Q: Two proteins are in play. The first is caffeoyl-CoA O-methyltransferase, a plant enzyme of lignin biosynthesis, with this sequence: MEMPEVIVPNPHLLQSDHLLKYILETSVHPREPQILKELRDTTVAVDTRSPIALDPHSGQLVGMLLKMLNPKRTLEIGVYTGYSLLATALSTPPDAKITAIDPKAEWYGVGLPFIKKAGVEHKIDFIHSIALPVLDDLLLLQGGNEGSFDFAFVDADKNNYGNYHERLMKLVKIGGVIVYDNVLWGGTVASPDGDGVPDHMKEIMAMAIEFNRRIAGDDRVEICVAPVGDGLTICRRIS
The second is a 72-residue minibinder, the first parent sequence: ERRRIDRADMDELLRIMREHAPYREYKMTAQWLVDIEEQDEDPGDEETVSATPQQYENFLKLRREMLEKARQ

Modelled complex:
Amino acid sequence: MEMPEVIVPNPHLLQSDHLLKYILETSVHPREPQILKELRDTTVAVDTRSPIALDPHSGQLVGMLLKMLNPKRTLEIGVYTGYSLLATALSTPPDAKITAIDPKAEWYGVGLPFIKKAGVEHKIDFIHSIALPVLDDLLLLQGGNEGSFDFAFVDADKNNYGNYHERLMKLVKIGGVIVYDNVLWGGTVASPDGDGVPDHMKEIMAMAIEFNRRIAGDDRVEICVAPVGDGLTICRRIS
Amino acid sequence: ERRRIDRADMDELLRIMREHAPYREYKMTAQWLVDIEEQDEDPGDEETVSATPQQYENFLKLRREMLEKARQ
Repeated sequence: MEMPEVIVPNPHLLQSDHLLKYILETSVHPREPQILKELRDTTVAVDTRSPIALDPHSGQLVGMLLKMLNPKRTLEIGVYTGYSLLATALSTPPDAKITAIDPKAEWYGVGLPFIKKAGVEHKIDFIHSIALPVLDDLLLLQGGNEGSFDFAFVDADKNNYGNYHERLMKLVKIGGVIVYDNVLWGGTVASPDGDGVPDHMKEIMAMAIEFNRRIAGDDRVEICVAPVGDGLTICRRIS
Repeated sequence: ERRRIDRADMDELLRIMREHAPYREYKMTAQWLVDIEEQDEDPGDEETVSATPQQYENFLKLRREMLEKARQ
């Protein structure tokens, strides 16, 4: 049976750059902790890939979620220079522990001085590795980690989001939260038949569409897609 | 069969896109190249990145288009 046609009665609010600028200038940038801004500015200065860092608006939303959850134990897959990691460390209780996984330690070296200056390095266990083996090791009986995480943030290779999800559904407690970044892929996920999508964007578009369908059909979670940044899917584990 | 892309060529592409492309295209391309790097099965090679044949061809096409745009 084909999906029924969805009628969108009103245009969404993020149709213009000046509306986004209004939000950023009134509500996001003035509230960004100075240490996070310094990390972000340094990332821009040293790396041409700096746009991959978590945008401050998404970071603010994640920080609000963390403050509401008051988590003791979090997991982060994908670190880069550490903007989201520092935002997490600043938004969690003093005794929270953050497991952070990235295969590229050199970029973590860019953010580490700011993490130290903020006084939150002790909260972070950075693991220099690809993520799947680490997640599998955490699930070993000797680790005792099943159901022990309150929150997970995923901002990594799109082709593995499904693989990460299956491990995280074991590691994150019932009632815990998993957030996936970049789920809207520049809005390409909604393009009819990929019309107007550049060829180099189509592979990840297909991965995002497939992952988004999987999550939408996953009865083990409640979900909300927030159209902030490149889209955040917020999953709350219910079974 | 997988192909190899020079990291220097990736950096050059992004520098050109930062100057000559809309920010959204620059951002999405940066994310695409990082995802290719994170799929790299030979992480010990610091000068090149493994890519699928399709990723490689798409990279070459985009690079050609952006070099032409930069010449204008």
What does the binder face on this target?

A: A mixed surface. Target loop residues Thr48 and Arg49 lead into a short helical stretch, Ser50 to Ile52. Nearby lie target Trp185 and Gly186, the helix carrying Asp199, His200, Glu203, Ile204 and Met207, and the loop residues Gly229 and Asp230. Acidic Asp157, Asp199, Glu203 and Asp230 contrast with basic Arg49 and Lys104. The binder has three helices, the second supplying most contacts. Both the structures and the verdicts on binding are computed, not measured.

Q: Start with binder helix 2. Is Ala30Gly deleterious to predicted binding of the target?

A: Yes, severely so, and the parent sequence stays. Ala30 lies lightly against target Arg49 and Ile52; Gly30 keeps only a slight contact with Ile52. The modelled binder also shifts: Leu14 loses Thr48, and Tyr23 and Tyr26 lose Pro51. Glycine makes a helix more flexible, which may be part of the cause.

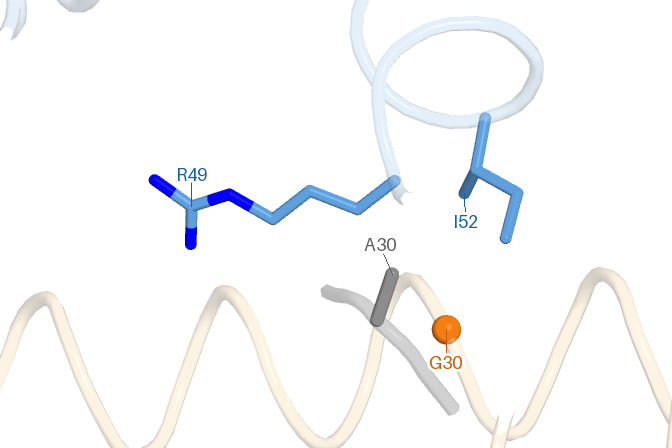
Ala30Gly, with the old side chain in gray, the new one in orange and target residues Arg49 and Ile52 in blue. Dashes in these pictures mark polar contacts in a single prediction; the text counts only contacts that most of the models share.

Q: If Gln39Asn, near the end of helix 2, were adopted, would it be worth keeping for predicted binding?

A: Not especially; predicted binding barely changes, and the edit is not carried forward. Gln39 rests against target Asn159, while Asn39 hydrogen-bonds to it. Both side chains are polar amides, so the swap probably preserves the local chemistry.

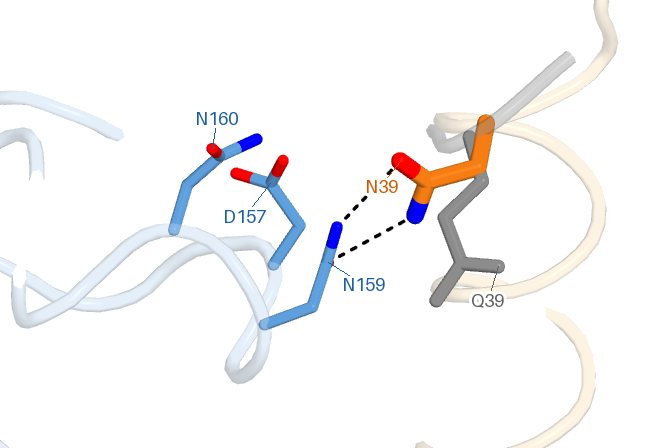
Gln39Asn beside target residues Asp157, Asn159 and Asn160.

Q: Pick the right word for the predicted binding of the Arg15Ala variant, in helix 1: stronger or weaker?

A: Neither; about equal, so the parent sequence stands. Arg15 leans on target Thr48, and Ala15 makes no lasting contact. Elsewhere, binder Lys27 gains a salt bridge with target Asp55, which may offset the loss.

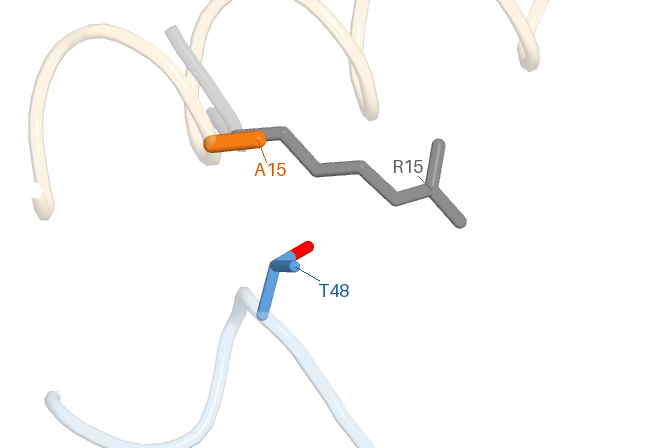
Arg15Ala beside target residue Thr48.

Q: Is Asp35Arg, in helix 2, deleterious to predicted binding?

A: No; it is advantageous, and Arg35 joins the parent sequence. Asp35 sits against target Asp157 and Ile204. Arg35 keeps the contact with Ile204 but not the one with Asp157. The likely benefit is electrostatic: a negative side chain next to a negative target residue gives way to a positive one.

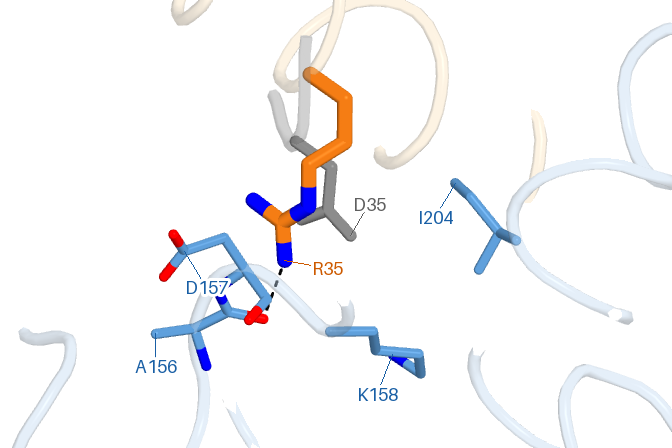
Asp35Arg beside target residues Ala156, Asp157, Lys158 and Ile204.

Q: The next design pairs Arg18Leu in helix 1 with Asn58Leu in helix 3. Would the pair be worth keeping for predicted binding?

A: No, predicted binding declines sharply with it, and both edits are dropped. Arg18 only grazes target Val44, and Leu18 loses even that. Leu58 still meets Asp199 and His200, as Asn58 does, while binder Arg15 gains contact with Thr48. These contacts don't account for so large a drop, and the design can't say which leucine is responsible.

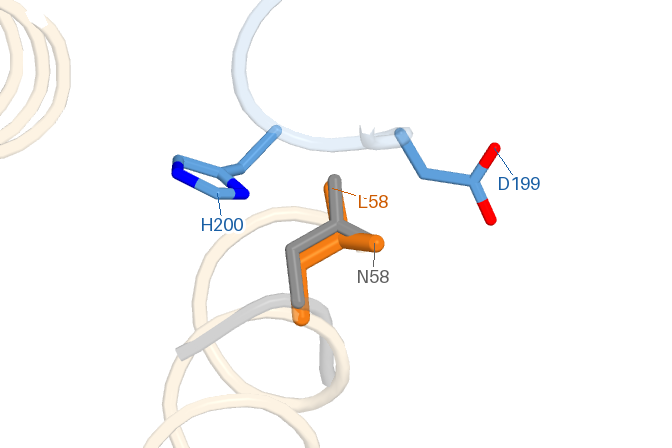
Asn58Leu, from the paired design, beside target residues Asp199 and His200.

Q: Now Lys27Arg in helix 2 comes with Asn58Thr in helix 3. Is the predicted binding stronger or weaker?

A: Neither; about equal, so neither edit is carried forward. Lys27 lies against target Pro51. Arg27 does too, and adds hydrogen bonds to the Pro51 backbone and to Asn182, plus a salt bridge with Asp230. Thr58 keeps His200 but loses Asp199, and binder Lys61 loses its salt bridge with Asp199. Gains at one end may be cancelling losses at the other.

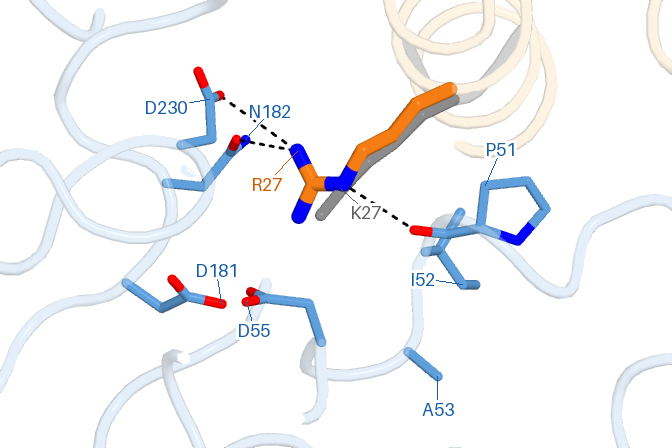
Lys27Arg, from the paired design, beside target residues Pro51, Ile52, Ala53, Asp55, Asp181, Asn182 and Asp230.

Q: Are Lys27Tyr and Glu38Asn, both in helix 2, deleterious together?

A: Yes, strongly deleterious by prediction, and the parent sequence stays. Tyr27 gains many contacts: it lies against target Pro11, Ile52 and Asp230, with hydrogen bonds to Asn182 and Asp230. Asn38 swaps a faint contact with Asp157 for one with Lys104. Meanwhile, binder Asp11 loses its hydrogen bond to Thr48 and Ala30 loses Arg49. Tyrosine also removes a positive charge close to acidic Asp230, a possible cost, though the two edits can't be separated.

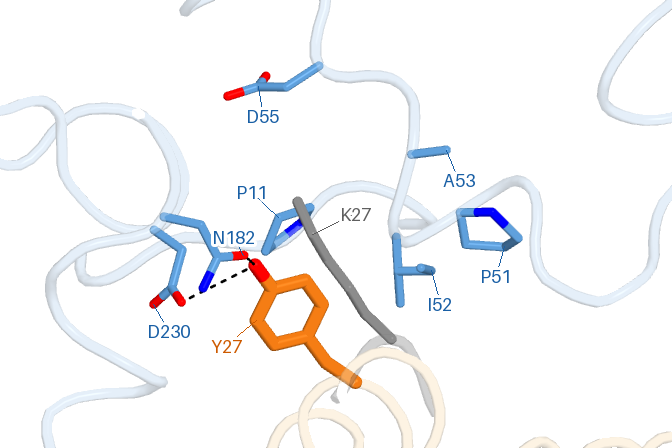
Lys27Tyr, from the paired design, beside target residues Pro11, Pro51, Ile52, Ala53, Asp55, Asn182 and Asp230.

Q: If Arg24Lys and Glu37Val, again in helix 2, were adopted together, would they be worth keeping?

A: No, predicted binding declines with them, and neither is kept. Lys24 stays against target Gly186 and adds a hydrogen bond to its backbone. Glu37, however, forms salt bridges with target Arg49 and Lys104, and Val37 touches nothing lasting. Losing that opposite charge is the likelier cause, but the pairing leaves it unproven.

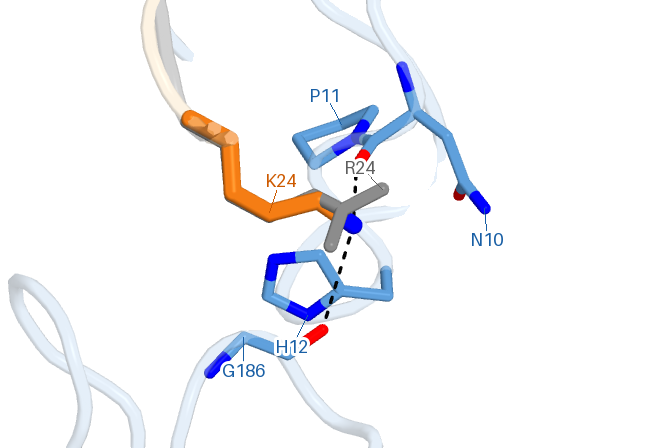
Arg24Lys, from the paired design, beside target residues Asn10, Pro11, His12 and Gly186.

Q: Return to position 30, this time with Ala30Trp. Stronger or weaker predicted binding?

A: Weaker, by a wide margin, so Ala30 remains. Alanine sits against target Arg49, whereas the model can't place Trp30 with confidence. Tryptophan is far larger than alanine, and there may simply be no room for it here.

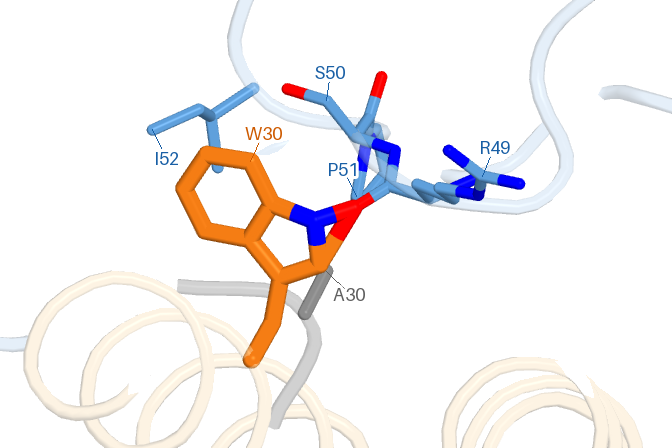
Ala30Trp beside target residues Arg49, Ser50, Pro51 and Ile52.

Q: Arg24Met and Trp32Phe arrive together in helix 2. Are they deleterious?

A: No; the pair is advantageous by prediction, and both edits join the parent sequence. Met24 keeps target Gly186 and adds contact with Asp230. Phe32 stays on His200 but gives up Ile204 and the hydrogen bond Trp32 makes to the His200 backbone. Binder Lys27 gains a hydrogen bond to the Pro51 backbone. The design alone doesn't show which edit helps.

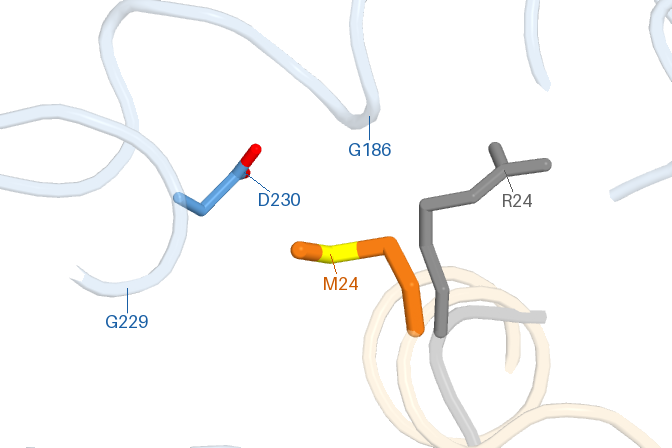
Arg24Met, from the paired design, beside target residues Gly186, Gly229 and Asp230.

Q: Would Met28Phe in helix 2, combined with Asn58His in helix 3, be worth keeping?

A: No, predicted binding falls steeply, and the parent sequence is unchanged. Met28 nestles against target Trp185, Gly186 and Met201, and Asn58 meets Asp199 and His200. Neither Phe28 nor His58 can be placed confidently. The stiffer, bulkier phenylalanine may fit poorly, but the blame can't be assigned to one edit.

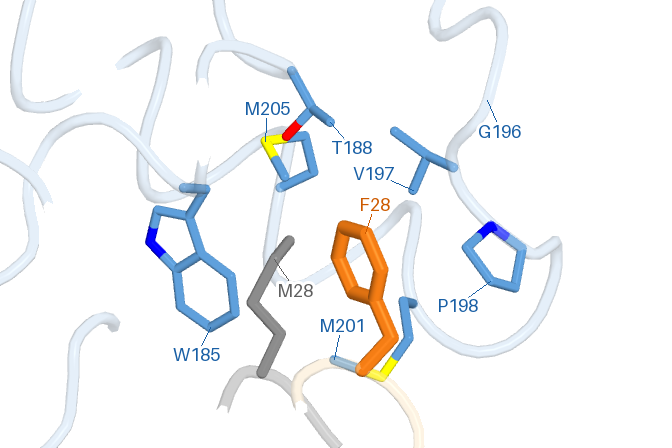
Met28Phe, from the paired design, beside target residues Trp185, Thr188, Gly196, Val197, Pro198, Met201 and Met205.

Q: Take Met24Arg alone, which restores the original residue while Phe32 stays. Stronger or weaker?

A: Weaker by prediction, so Met24 stays. Arg24 keeps target Gly186 but loses Asp230. Binder Asp11 loses its hydrogen bond to Thr48, and Glu38 now lies close to like-charged Asp157, although Arg35 gains Met207. This single edit indicates that Met24 itself helps alongside Phe32. Charge alone would not have suggested it, with acidic Asp230 so near.

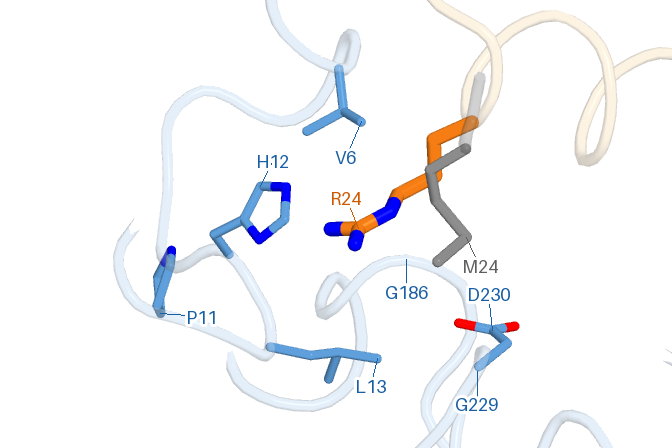
Met24Arg beside target residues Val6, Pro11, His12, Leu13, Gly186, Gly229 and Asp230.

Q: Is Met24Arg deleterious when Gln31Ala, also in helix 2, accompanies it?

A: Yes, deleterious by prediction, and neither edit is kept. Arg24 again holds Gly186 without Asp230. Ala31 still meets target Trp185, as Gln31 does, and binder Arg35 gains Met207. The decline matches the direction seen with Met24Arg alone, so the contribution of Gln31Ala remains unclear.

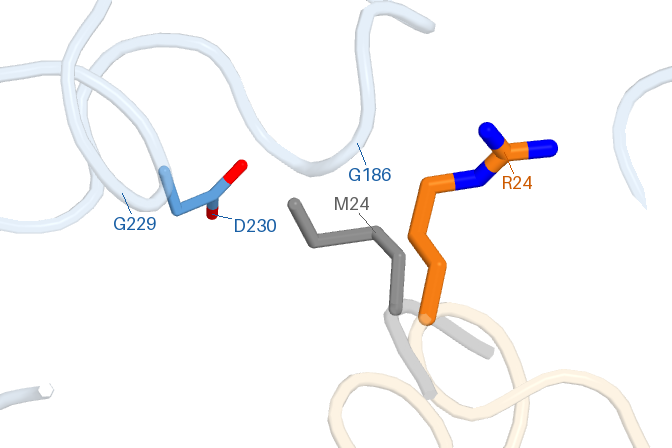
Met24Arg, from the design that also carries Gln31Ala, beside target residues Gly186, Gly229 and Asp230.

Q: If Thr29Phe and Arg35Lys, both in helix 2, were adopted, would they be worth keeping?

A: No, predicted binding declines with them, and Arg35 stays. In the current parent sequence, Arg35 hydrogen-bonds to target Asn159 and forms a salt bridge with Glu203. Lys35 lies against Glu203, Ile204 and Met207 without either polar bond, which may explain the loss. Position 29 only skims His200 before and after, and binder Asn58 gains a hydrogen bond to the Asp199 backbone. Phe29 could still contribute to the decline.

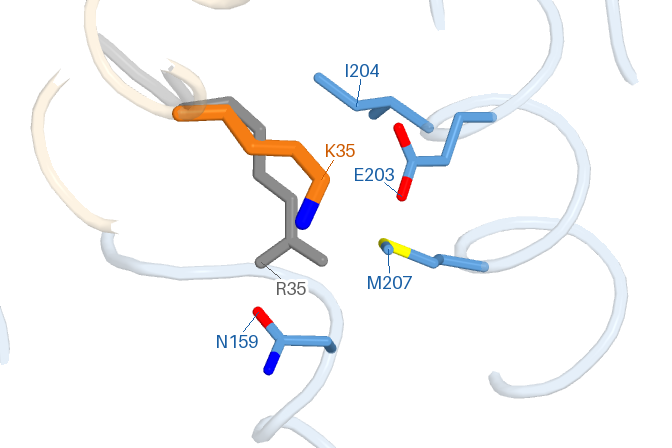
Arg35Lys, from the paired design, beside target residues Asn159, Glu203, Ile204 and Met207.

Q: Pick the right word for the Met28Gln variant in helix 2: stronger or weaker?

A: Neither; predicted binding is about equal, and Met28 is retained. Gln28 keeps target Trp185 and Met201, loses Gly186, and gains a hydrogen bond to the Trp185 backbone. That polar contact may compensate for the lost one.

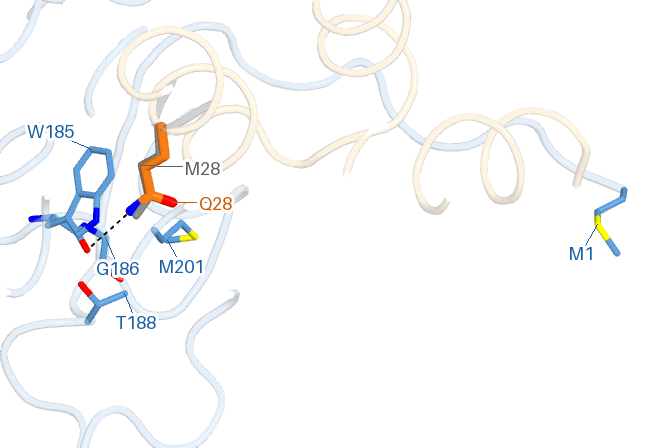
Met28Gln beside target residues Met1, Trp185, Gly186, Thr188 and Met201.

Q: Is Tyr26Gln, in helix 2, deleterious?

A: No, it is neutral by prediction, and the parent sequence keeps Tyr26. Both residues rest on target Pro51, but glutamine loses the hydrogen bond to the Thr48 backbone. Binder Asp11 gains contact with Thr48, and Arg18 gains hydrogen bonds to Ser50 and the Asp47 backbone, which may make up the difference.

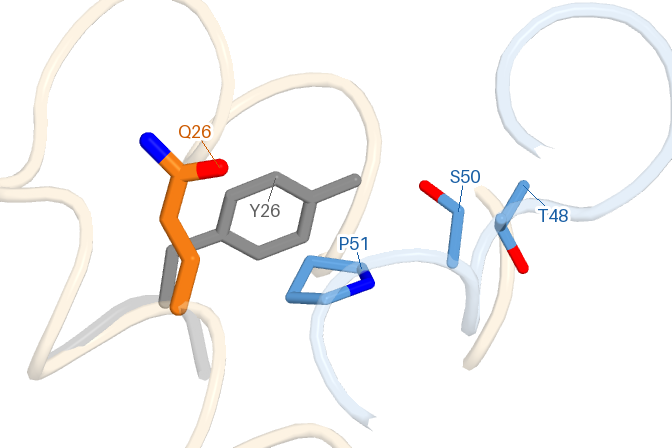
Tyr26Gln beside target residues Thr48, Ser50 and Pro51.

Q: Which design finishes as the best?

A: The one carrying Arg24Met, Trp32Phe and Asp35Arg, which is predicted to bind better than the starting sequence.
Final binder: ERRRIDRADMDELLRIMREHAPYMEYKMTAQFLVRIEEQDEDPGDEETVSATPQQYENFLKLRREMLEKARQ

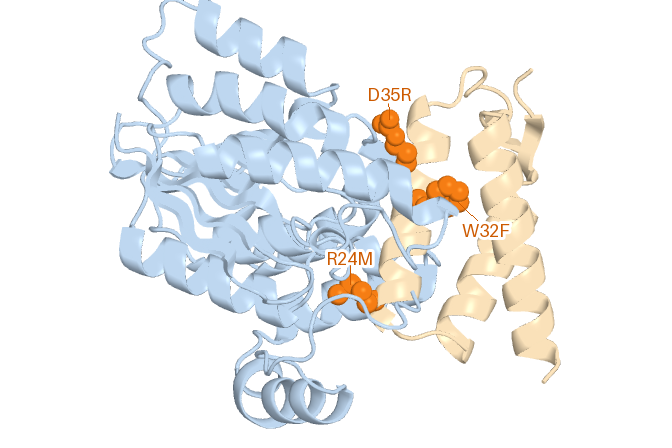
The whole final complex, with the target in pale blue, the binder in pale orange and the side chains that differ from the start as orange spheres.

Q: So what does this target want from a binder?

A: The predictions favor a second helix that matches the surface piece by piece. Position 30 wants alanine: both glycine and tryptophan are costly. Position 24 favors methionine over arginine, at least with Phe32 present; whether Phe32 itself helps is unresolved. Position 35, near target Asp157 and Glu203, favors arginine over aspartate, and probably over lysine. Glu37 looks worth keeping for its salt bridge with target Arg49, and a positive residue looks sensible at 27, though both lessons rest on paired edits. Position 28 tolerates methionine or glutamine, while phenylalanine is doubtful. Positions 15, 26 and 39 accept the single changes tried. In helix 3, Asn58 and Lys61 face target Asp199, and leucine or histidine at 58 appears only in designs that fare badly, always with another edit. Above all, avoid bulk at 30 and negative charge at 35, and don't assume that more contacts mean better binding: Tyr27 gains several in a design predicted to be much worse.